Recognition of UDP-N-acetylglucosamine 1-carboxyvinyltransferase by a minibinder

A surface that mixes helix, strand and loop poses a problem of chemical matching. Its nonpolar side chains, arginines and backbone groups each call for a different partner, and any polar group stripped of water needs compensation. Here the surface belongs to UDP-N-acetylglucosamine 1-carboxyvinyltransferase from Pseudomonadota, an enzyme of cell wall synthesis, and the binder has 71 residues. All structures and binding outcomes below are computed predictions, and none comes from an assay.

Target sequence: MDKFRVQGPTTLQGEVTISGAKNAALPILFAALLAEEPVEIQNVPKLKDVDTSMKLLSQLGAKVERNGSVHIDASQVNVFCAPYDLVKTMRASIWALGPLVARFGQGQVSLPGGCTIGARPVDLHITGLEQLGATIKLEEGYVKASVEGRLKGAHIVMDKVSVGATVTIMCAATLAEGTTIIENAAREPEIVDTANFLVTLGRRSPGRAPIVLRSRA

Starting binder: DLEFGLNIELVEPNEDDPDILDVYIFRPDDDGEVKIYELPVPKEDFDKLTPESLFELASDENFKKKYTVKR

Here is the predicted structure of the unmutated complex.
């Protein structure tokens, strides 16, 4: 079936049209940490959380600029910690954890409020990453994720539907060995837009693992 | 030849038939535009199909559909 050939790209330049939901831009900004080549993201709204996300990416070592669209070059990322000062102003900062551990084998995100694990939305992110093979430690007010080598694809059944945790697992799974199945996954437009962005990046990075999102009835 | 890139599938129950799953397959075309291929699959058959066999069925000229997610 010659018409199923996927042309591998020589550069990682993705053009992503955001579906108009403000929050769709945030998952995609953090997913750009997965890319080893520059990306361009169009139709990113001018919002405080977008500005904060760009600042966080810059502190991790990415080159980030806005000139009509947002340009992110994560090739030189060399800091794997999202510090308290930025995380306390934006809950979306948790989305840095998945890409960092998946790409670099480690990541740390501040956990504001010193809350107990087990009853919070972030617990779904942590549980998902653990099922992909990450070791999670809670130390000094941080969630610290690490893995020896690469994450491993898994069949993950989420305890409840969560857009945030679906994003975390989906992004981390792109660099995992093998196939990941996410059952009870969220299917909001943000997830569709994130999937589109990841597939665009994956076209330029052959050999990435398949991801299957399965929504429950 | 070239390898397939990242494969992402969204699977949801069909609204009209609970024994059918609607499978949405996200793949880039040769121009780099992401296409969403849509295939209804009997629930009992889904676990027997691989991502590649699902894509081949969805890309059959009799069932081929093109969909671009845009804003």
């Amino acid at each position: 079936m010659d018409k199923f050939r996927v042309q591998g790209p020589t550069t990682l330049q993705g053009e992503v049209t955001i579906s108009g939901a403000k929050n769709a831009a945030l998952p995609i900004l953090f997913a750009a940490l997965l890319a080893e080549e520059p990306v361009e993201i169009q139709n990113v709204p001018k919002l405080k959380d977008v500005d904060t996300s760009m600042k966080l990416l810059s502190q991790l070592g990415a080159k980030v600029e806005r000139n009509g669209s947002v340009h992110i070059d994560a090739s030189q990322v060399n800091v794997f910690c999202a510090p308290y000062d930025l995380v306390k102003t934006m809950r979306a900062s948790i989305w840095a954890l998945g890409p960092l551990v998946a790409r670099f084998g480690q990541g740390q995100v501040s956990l504001p409020g010193g809350c107990t694990i087990g009853a919070r939305p972030v617990d779904l992110h942590i549980t998902g990453l653990e099922q992909l093979g990450a070791t999670i430690k809670l130390e000094e007010g941080y969630v610290k994720a690490s893995v020896e080598g690469r994450l491993k694809g898994a069949h993950i059944v989420m305890d409840k539907v969560s857009v945030g945790a679906t994003v975390t697992i989906m992004c981390a799974a792109t660099l995992a060995e093998g196939t990941t199945i996410i059952e009870n996954a969220a299917r909001e437009p943000e997830i569709v837009d994130t999937a589109n962005f990841l597939v665009t990046l994956g076209r330029r990075s052959p050999g990435r693992a398949p991801i299957v999102l399965r929504s429950r009835a | 030849d070239l390898e397939f890139g990242l494969n992402i599938e969204l699977v949801e129950p069909n609204e009209d038939d609970p024994d059918i799953l609607d499978v949405y397959i996200f793949r880039p075309d040769d121009d780099g535009e992401v296409k969403i291929y849509e295939l209804p699959v009997p629930k009992e058959d889904f676990d027997k199909l691989t991502p590649e066999s699902l894509f081949e069925l969805a890309s059959d000229e009799n069932f081929k559909k093109k969909y671009t997610v845009k804003r």

Each variant is made from the current lead, the best design so far, and compared with it. Mutations are always in the binder, and residues numbered above 71 always belong to the target.

1. With Glu3Lys in a loop and Phe26Glu in the second strand, predicted binding suffers. One mutation reverses a charge, and the other replaces an aromatic ring with a carboxylate. Neither the starting design nor the variant docks in a reliable orientation, so no contact explains the loss. The starting design remains the current lead.

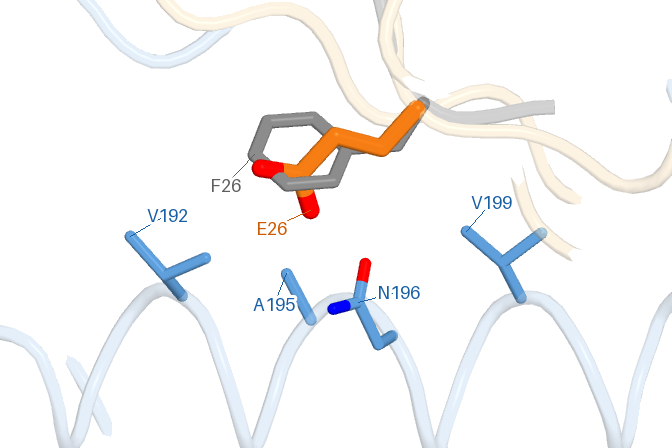
Phe26Glu near target Val192, Ala195, Asn196 and Val199, with the old side chain gray, the new one orange and target residues blue. Only one of the repeated predictions is pictured each time, with dashes for its possible hydrogen bonds; only those that persist from model to model count as bonds in the text.

2. Binding after Phe4His in a loop and Ile36Arg in the third strand is predicted to be about the same. Both mutations make nonpolar positions more polar, but the binder's placement stays uncertain, and neither is kept.

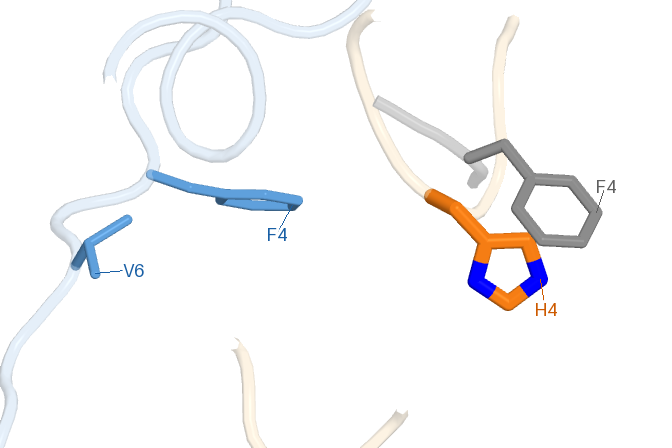
Binder mutation Phe4His with the target's Phe4 and Val6.

3. Carrying Pro28Leu in the second strand and Glu56Leu in the second helix, the binder forms a modelled interaction that roughly matches that of the current lead. The added leucines offer nonpolar surface, yet no definite complex emerges. Both are set aside.

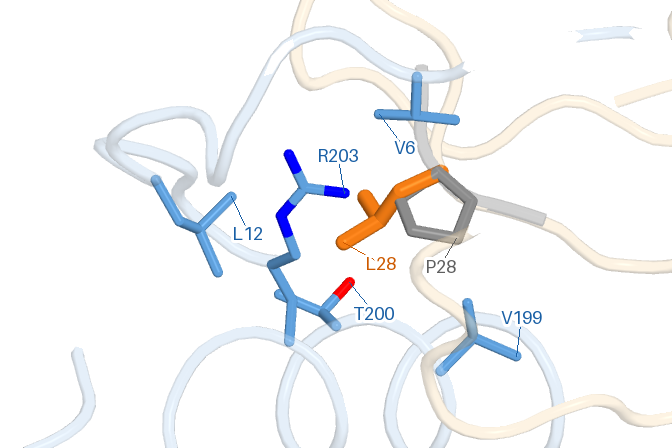
Pro28Leu with target residues including Val199, Thr200 and Arg203.

4. As for Leu10Phe in the first strand and Ile36Ser in the third, computed binding is essentially unaffected. One side chain grows and the other shrinks, without settling how the chains meet. The current lead stands.

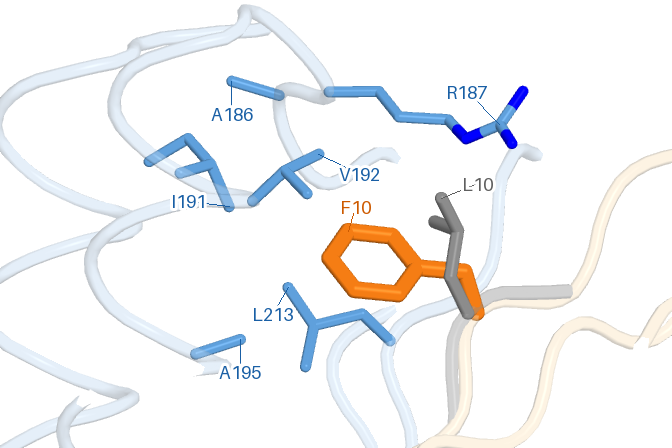
Leu10Phe with target residues including Arg187, Val192 and Leu213.

5. Binding after Asp1Glu at the amino terminus and Glu56Asp in the second helix is expected to be much the same. Each mutation preserves the charge and alters its reach by a methylene group. The docking remains unresolved, and neither is retained.

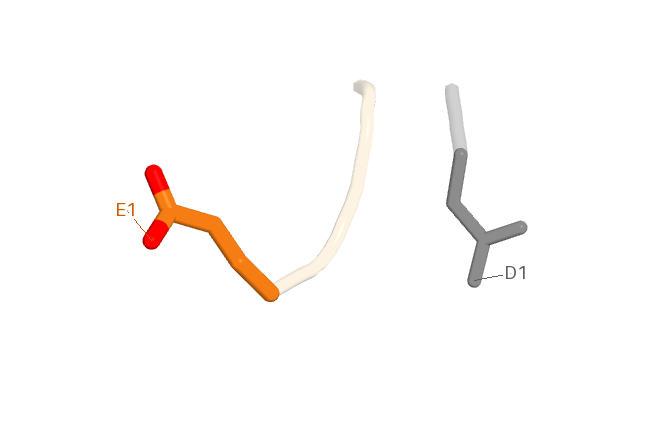
Asp1Glu, with the old binder laid onto the new pose and no target residue near enough to draw.

6. Carrying Pro13Glu in the first strand and Phe26Ile in the second, the binder has a stronger predicted interaction than the current lead. A defined complex now appears, in which Glu13 grazes target Ser215 and Ala217 while Ile26 rests against Val199 on a target helix. Removing proline restores a backbone NH and may favor an extended strand, and isoleucine is a natural partner for valine. Either could account for the gain, and both are carried forward.

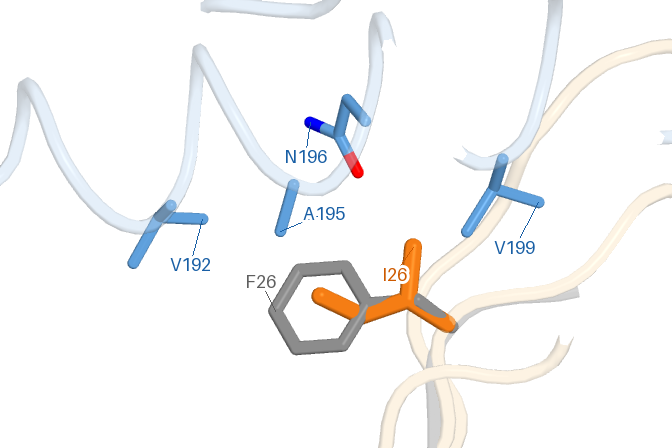
Phe26Ile with target Val192, Ala195, Asn196 and Val199.

7. With Asp1Asn and Glu12Val, predicted binding improves. The terminal residue has no persistent contact in either form. In the first strand, Glu12 gives up a salt bridge to target Arg187, and Val12 lies against that arginine instead. An exposed ion pair may be worth little in water, whereas valine favors strand geometry and can touch the nonpolar part of arginine. The separate contributions are unknown, and the pair enters the current lead.

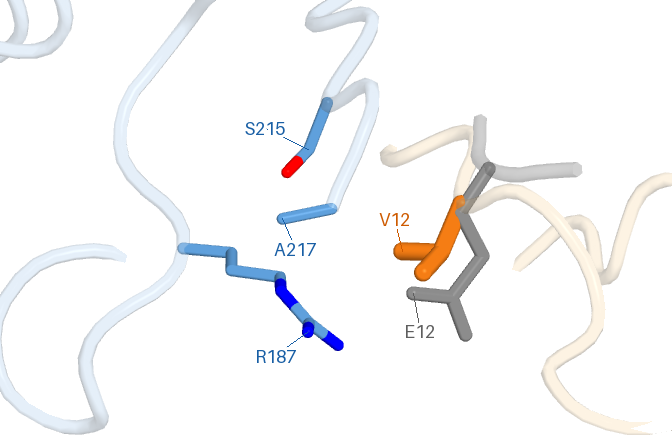
Glu12Val with target Arg187, Ser215 and Ala217.

8. Binding after Leu6Ala and Glu13Arg is predicted to be far weaker. In the current lead, loop residue Leu6 nestles among target Thr174, Leu198, Val199, Gly202 and Ile211, and Glu13 lies against Arg216. The variant loses its defined placement altogether. Alanine probably leaves a largely nonpolar pocket underfilled, and Arg13 may be repelled by Arg216, though the two effects cannot be separated. Both mutations are discarded.

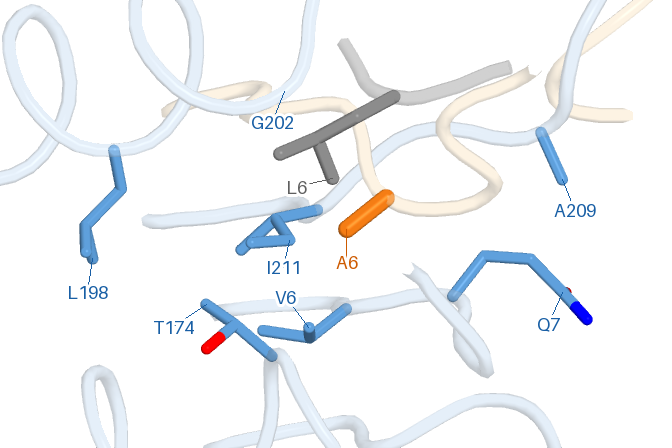
Leu6Ala with target residues including Thr174, Leu198, Gly202 and Ile211.

9. Carrying Glu3Asp and Arg27Lys, the binder forms a computed interaction about equal to that of the current lead. The shorter Asp3 loses the contact of Glu3 with target Pro206, while Lys27, in the second strand, brushes Val199 just as arginine does. Elsewhere, binder Phe55 comes against Pro210. These small shifts appear to matter little, and the current lead is unchanged.

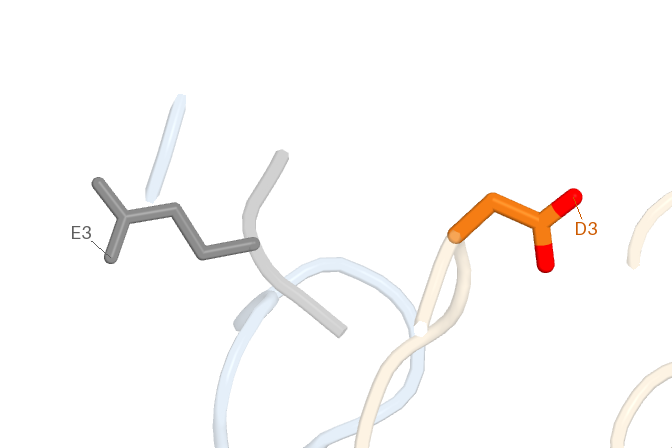
Glu3Asp, with the old binder superposed on the new pose and no target residue close enough to show.

10. In the case of Glu9Leu, modelled binding improves. Both residues hydrogen-bond through the first strand's backbone to target Ile211 and Leu213, and both lie against Val212. Leucine plausibly suits this valine better, since covering it no longer draws a carboxylate away from water. The gain comes even though binder Ile8, Leu10 and Pro51 lose contacts with Leu213, Arg187 and Pro210 respectively, and Lys43 approaches the like-charged Arg214. Leu9 is kept.

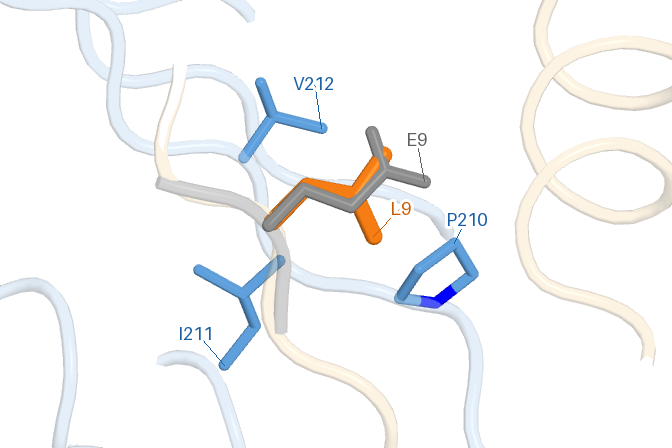
Glu9Leu with target Pro210, Ile211 and Val212.

11. Binding after Glu3Asn is expected to be about the same. In this comparison neither loop residue holds a lasting contact with the target, which fits the indifference to losing the charge. Glu3 stays.

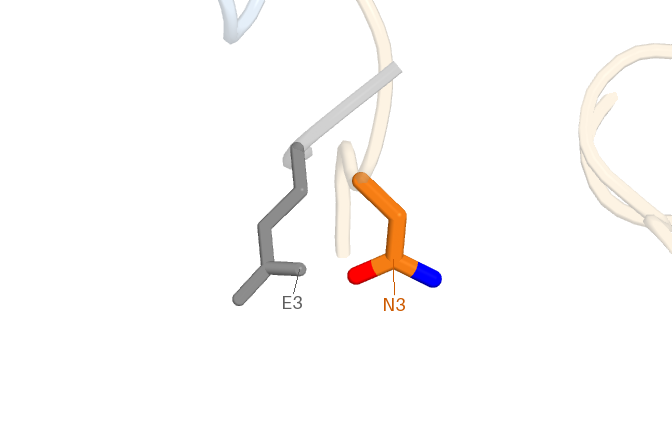
Glu3Asn, with the old binder overlaid on the new pose and no target residue within drawing range.

12. Carrying Phe4Gly, Asn7Ala, Pro42Leu and Lys43Arg, the binder forms a stronger predicted interaction than the current lead. Gly4 lightly touches target Arg203, where Phe4 has no regular partner. Ala7 preserves the backbone hydrogen bonding of Asn7 to Ile211. Position 42, in the third strand, makes no stable contact either way, and position 43, in the first helix, still holds a positive charge near Arg214. These contacts do not explain the gain, and all four mutations go forward together.

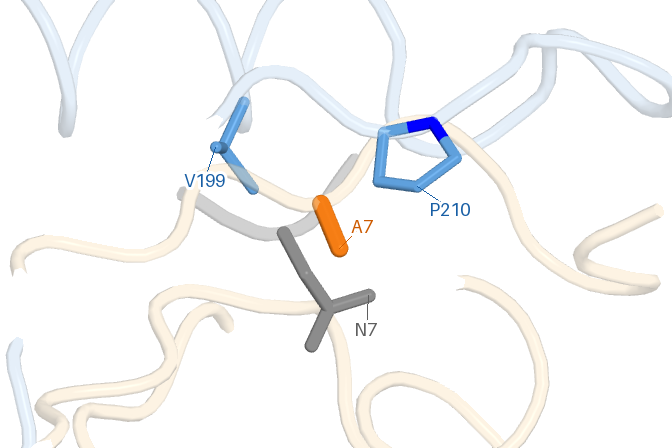
Asn7Ala with target Val199 and Pro210.

13. With Ile8Val and Glu15Leu, computed binding suffers. Ile8 reaches from the first strand to target Met170, Ala195, Leu198, Val199 and Ile211, whereas the smaller valine meets only Ala195, Val199 and Leu213. Loop residue Leu15 gains a contact with Ala217 that Glu15 lacks, and Glu13 adds backbone bonding to Ser215 and packing against Arg216. Reduced burial at position 8 or a lost negative charge near a basic surface might outweigh these additions. The variant is dropped.

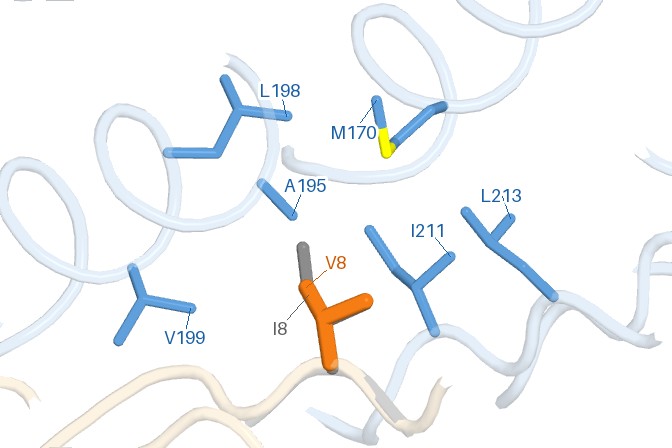
Ile8Val with target Met170, Ala195, Leu198, Val199, Ile211 and Leu213.

14. Binding after Ile8Val and Phe55Ile is predicted to be stronger. Val8 again has fewer neighbors than isoleucine, retaining target Ala195 and Val199. In the second helix, Ile55 takes over the contact of Phe55 with Pro210. The amino terminus also engages: Asn1 hydrogen-bonds to the backbone of Gly207, and Leu2 pairs its backbone with Arg208 and leans on Pro210. Binder Asp47 loses a salt bridge to Arg214, and Leu54 leaves Val212.

Valine at position 8 is therefore tolerable, which casts suspicion on Glu15Leu in the preceding variant. Ile55 may let the binder settle differently around Pro210, but neither mutation is tested alone. Both join the current lead.

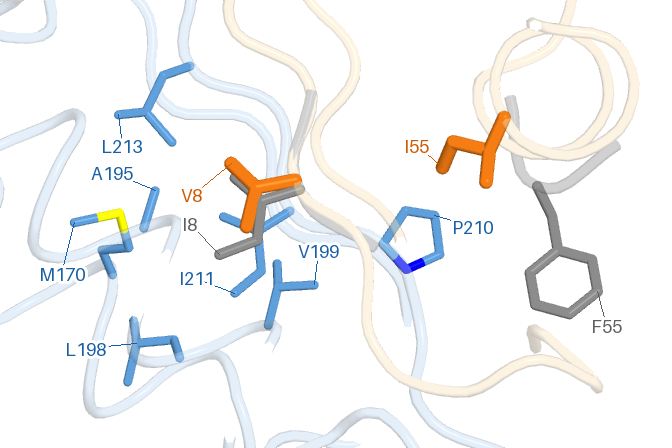
Ile8Val and Phe55Ile with target residues including Ala195, Val199 and Pro210.

15. Carrying Glu3Asp, Ala7Thr, Val8Thr and Glu15Leu, the binder forms a far weaker modelled interaction than the current lead. Its pose shifts, and Thr7 only skims target Pro210 and Ile211, without the backbone bonding of Ala7. Thr8 trades Val199 for Ile211 while keeping Ala195. Asp3 loses a faint touch on Pro206, and Leu15 meets Ala217 as Glu15 does here.

Asn1 and Leu2 release Gly207, and the new pairings of Leu6 with Arg203, Asp47 with Arg214 and Pro51 with Ile181 evidently fail to compensate. A hydroxyl in a nonpolar groove and disturbed strand pairing are plausible causes, although no single mutation can be blamed. None is kept.

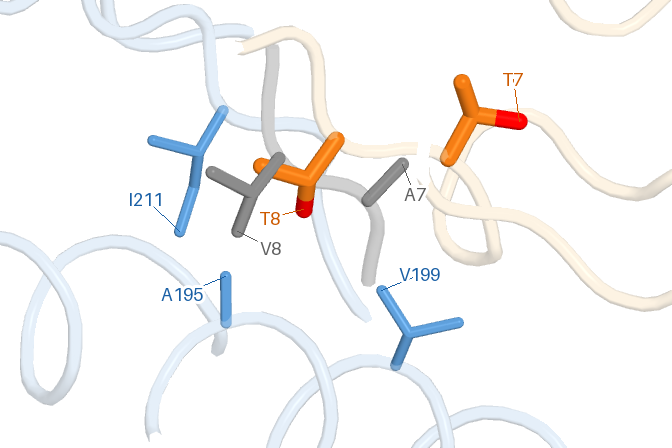
Val8Thr and Ala7Thr with target Ala195, Val199 and Ile211, the old binder laid onto the new pose.

The best design overall is variant 14, which has a confidently modelled interface and is predicted to bind far better than the starting design.

Final binder: NLEGGLAVLLVVENEDDPDILDVYIIRPDDDGEVKIYELPVLREDFDKLTPESLIELASDENFKKKYTVKR

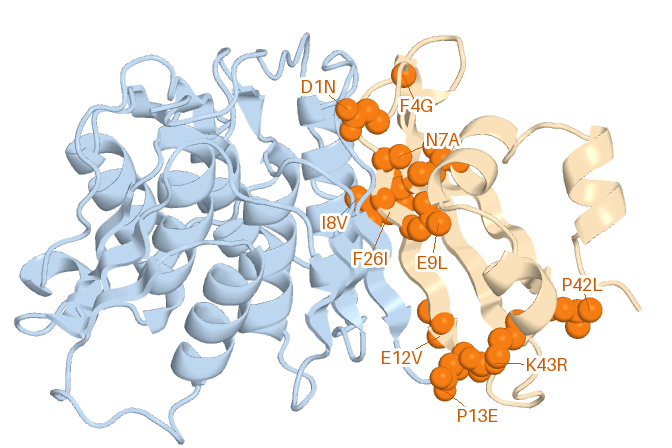
The final complex, with the target pale blue, the binder pale orange and side chains that differ from the start as orange spheres.

The predictions favor a binder that pairs with the target's strand. Binder positions 7, 9, 11 and 13 supply backbone hydrogen bonds to Ile211, Leu213 and Ser215, while Asn1 and Leu2 hold the loop at Gly207 and Arg208. Around this pairing, the favored side chains are mostly aliphatic: leucine at 6 in the pocket by Leu198 and Ile211, valine or isoleucine at 8 and isoleucine at 26 against Val199, leucine at 10 by Val192, valine at 12 by Arg187, and isoleucine at 55 on Pro210. Leucine at 9, over Val212, is the only improvement traced to a single mutation.

Glutamate is favored at 13 and 15, near the target's Arg216 and Ala217, while position 3 tolerates glutamate, aspartate or asparagine. The predictions argue against a carboxylate at 9 and, less certainly because the mutations come in groups, against a small residue at 6, threonine at 7 and 8, arginine at 13, leucine at 15 and glutamate at 26. Salt bridges to Arg187 and Arg214 appear dispensable, so strand pairing and nonpolar fit take priority.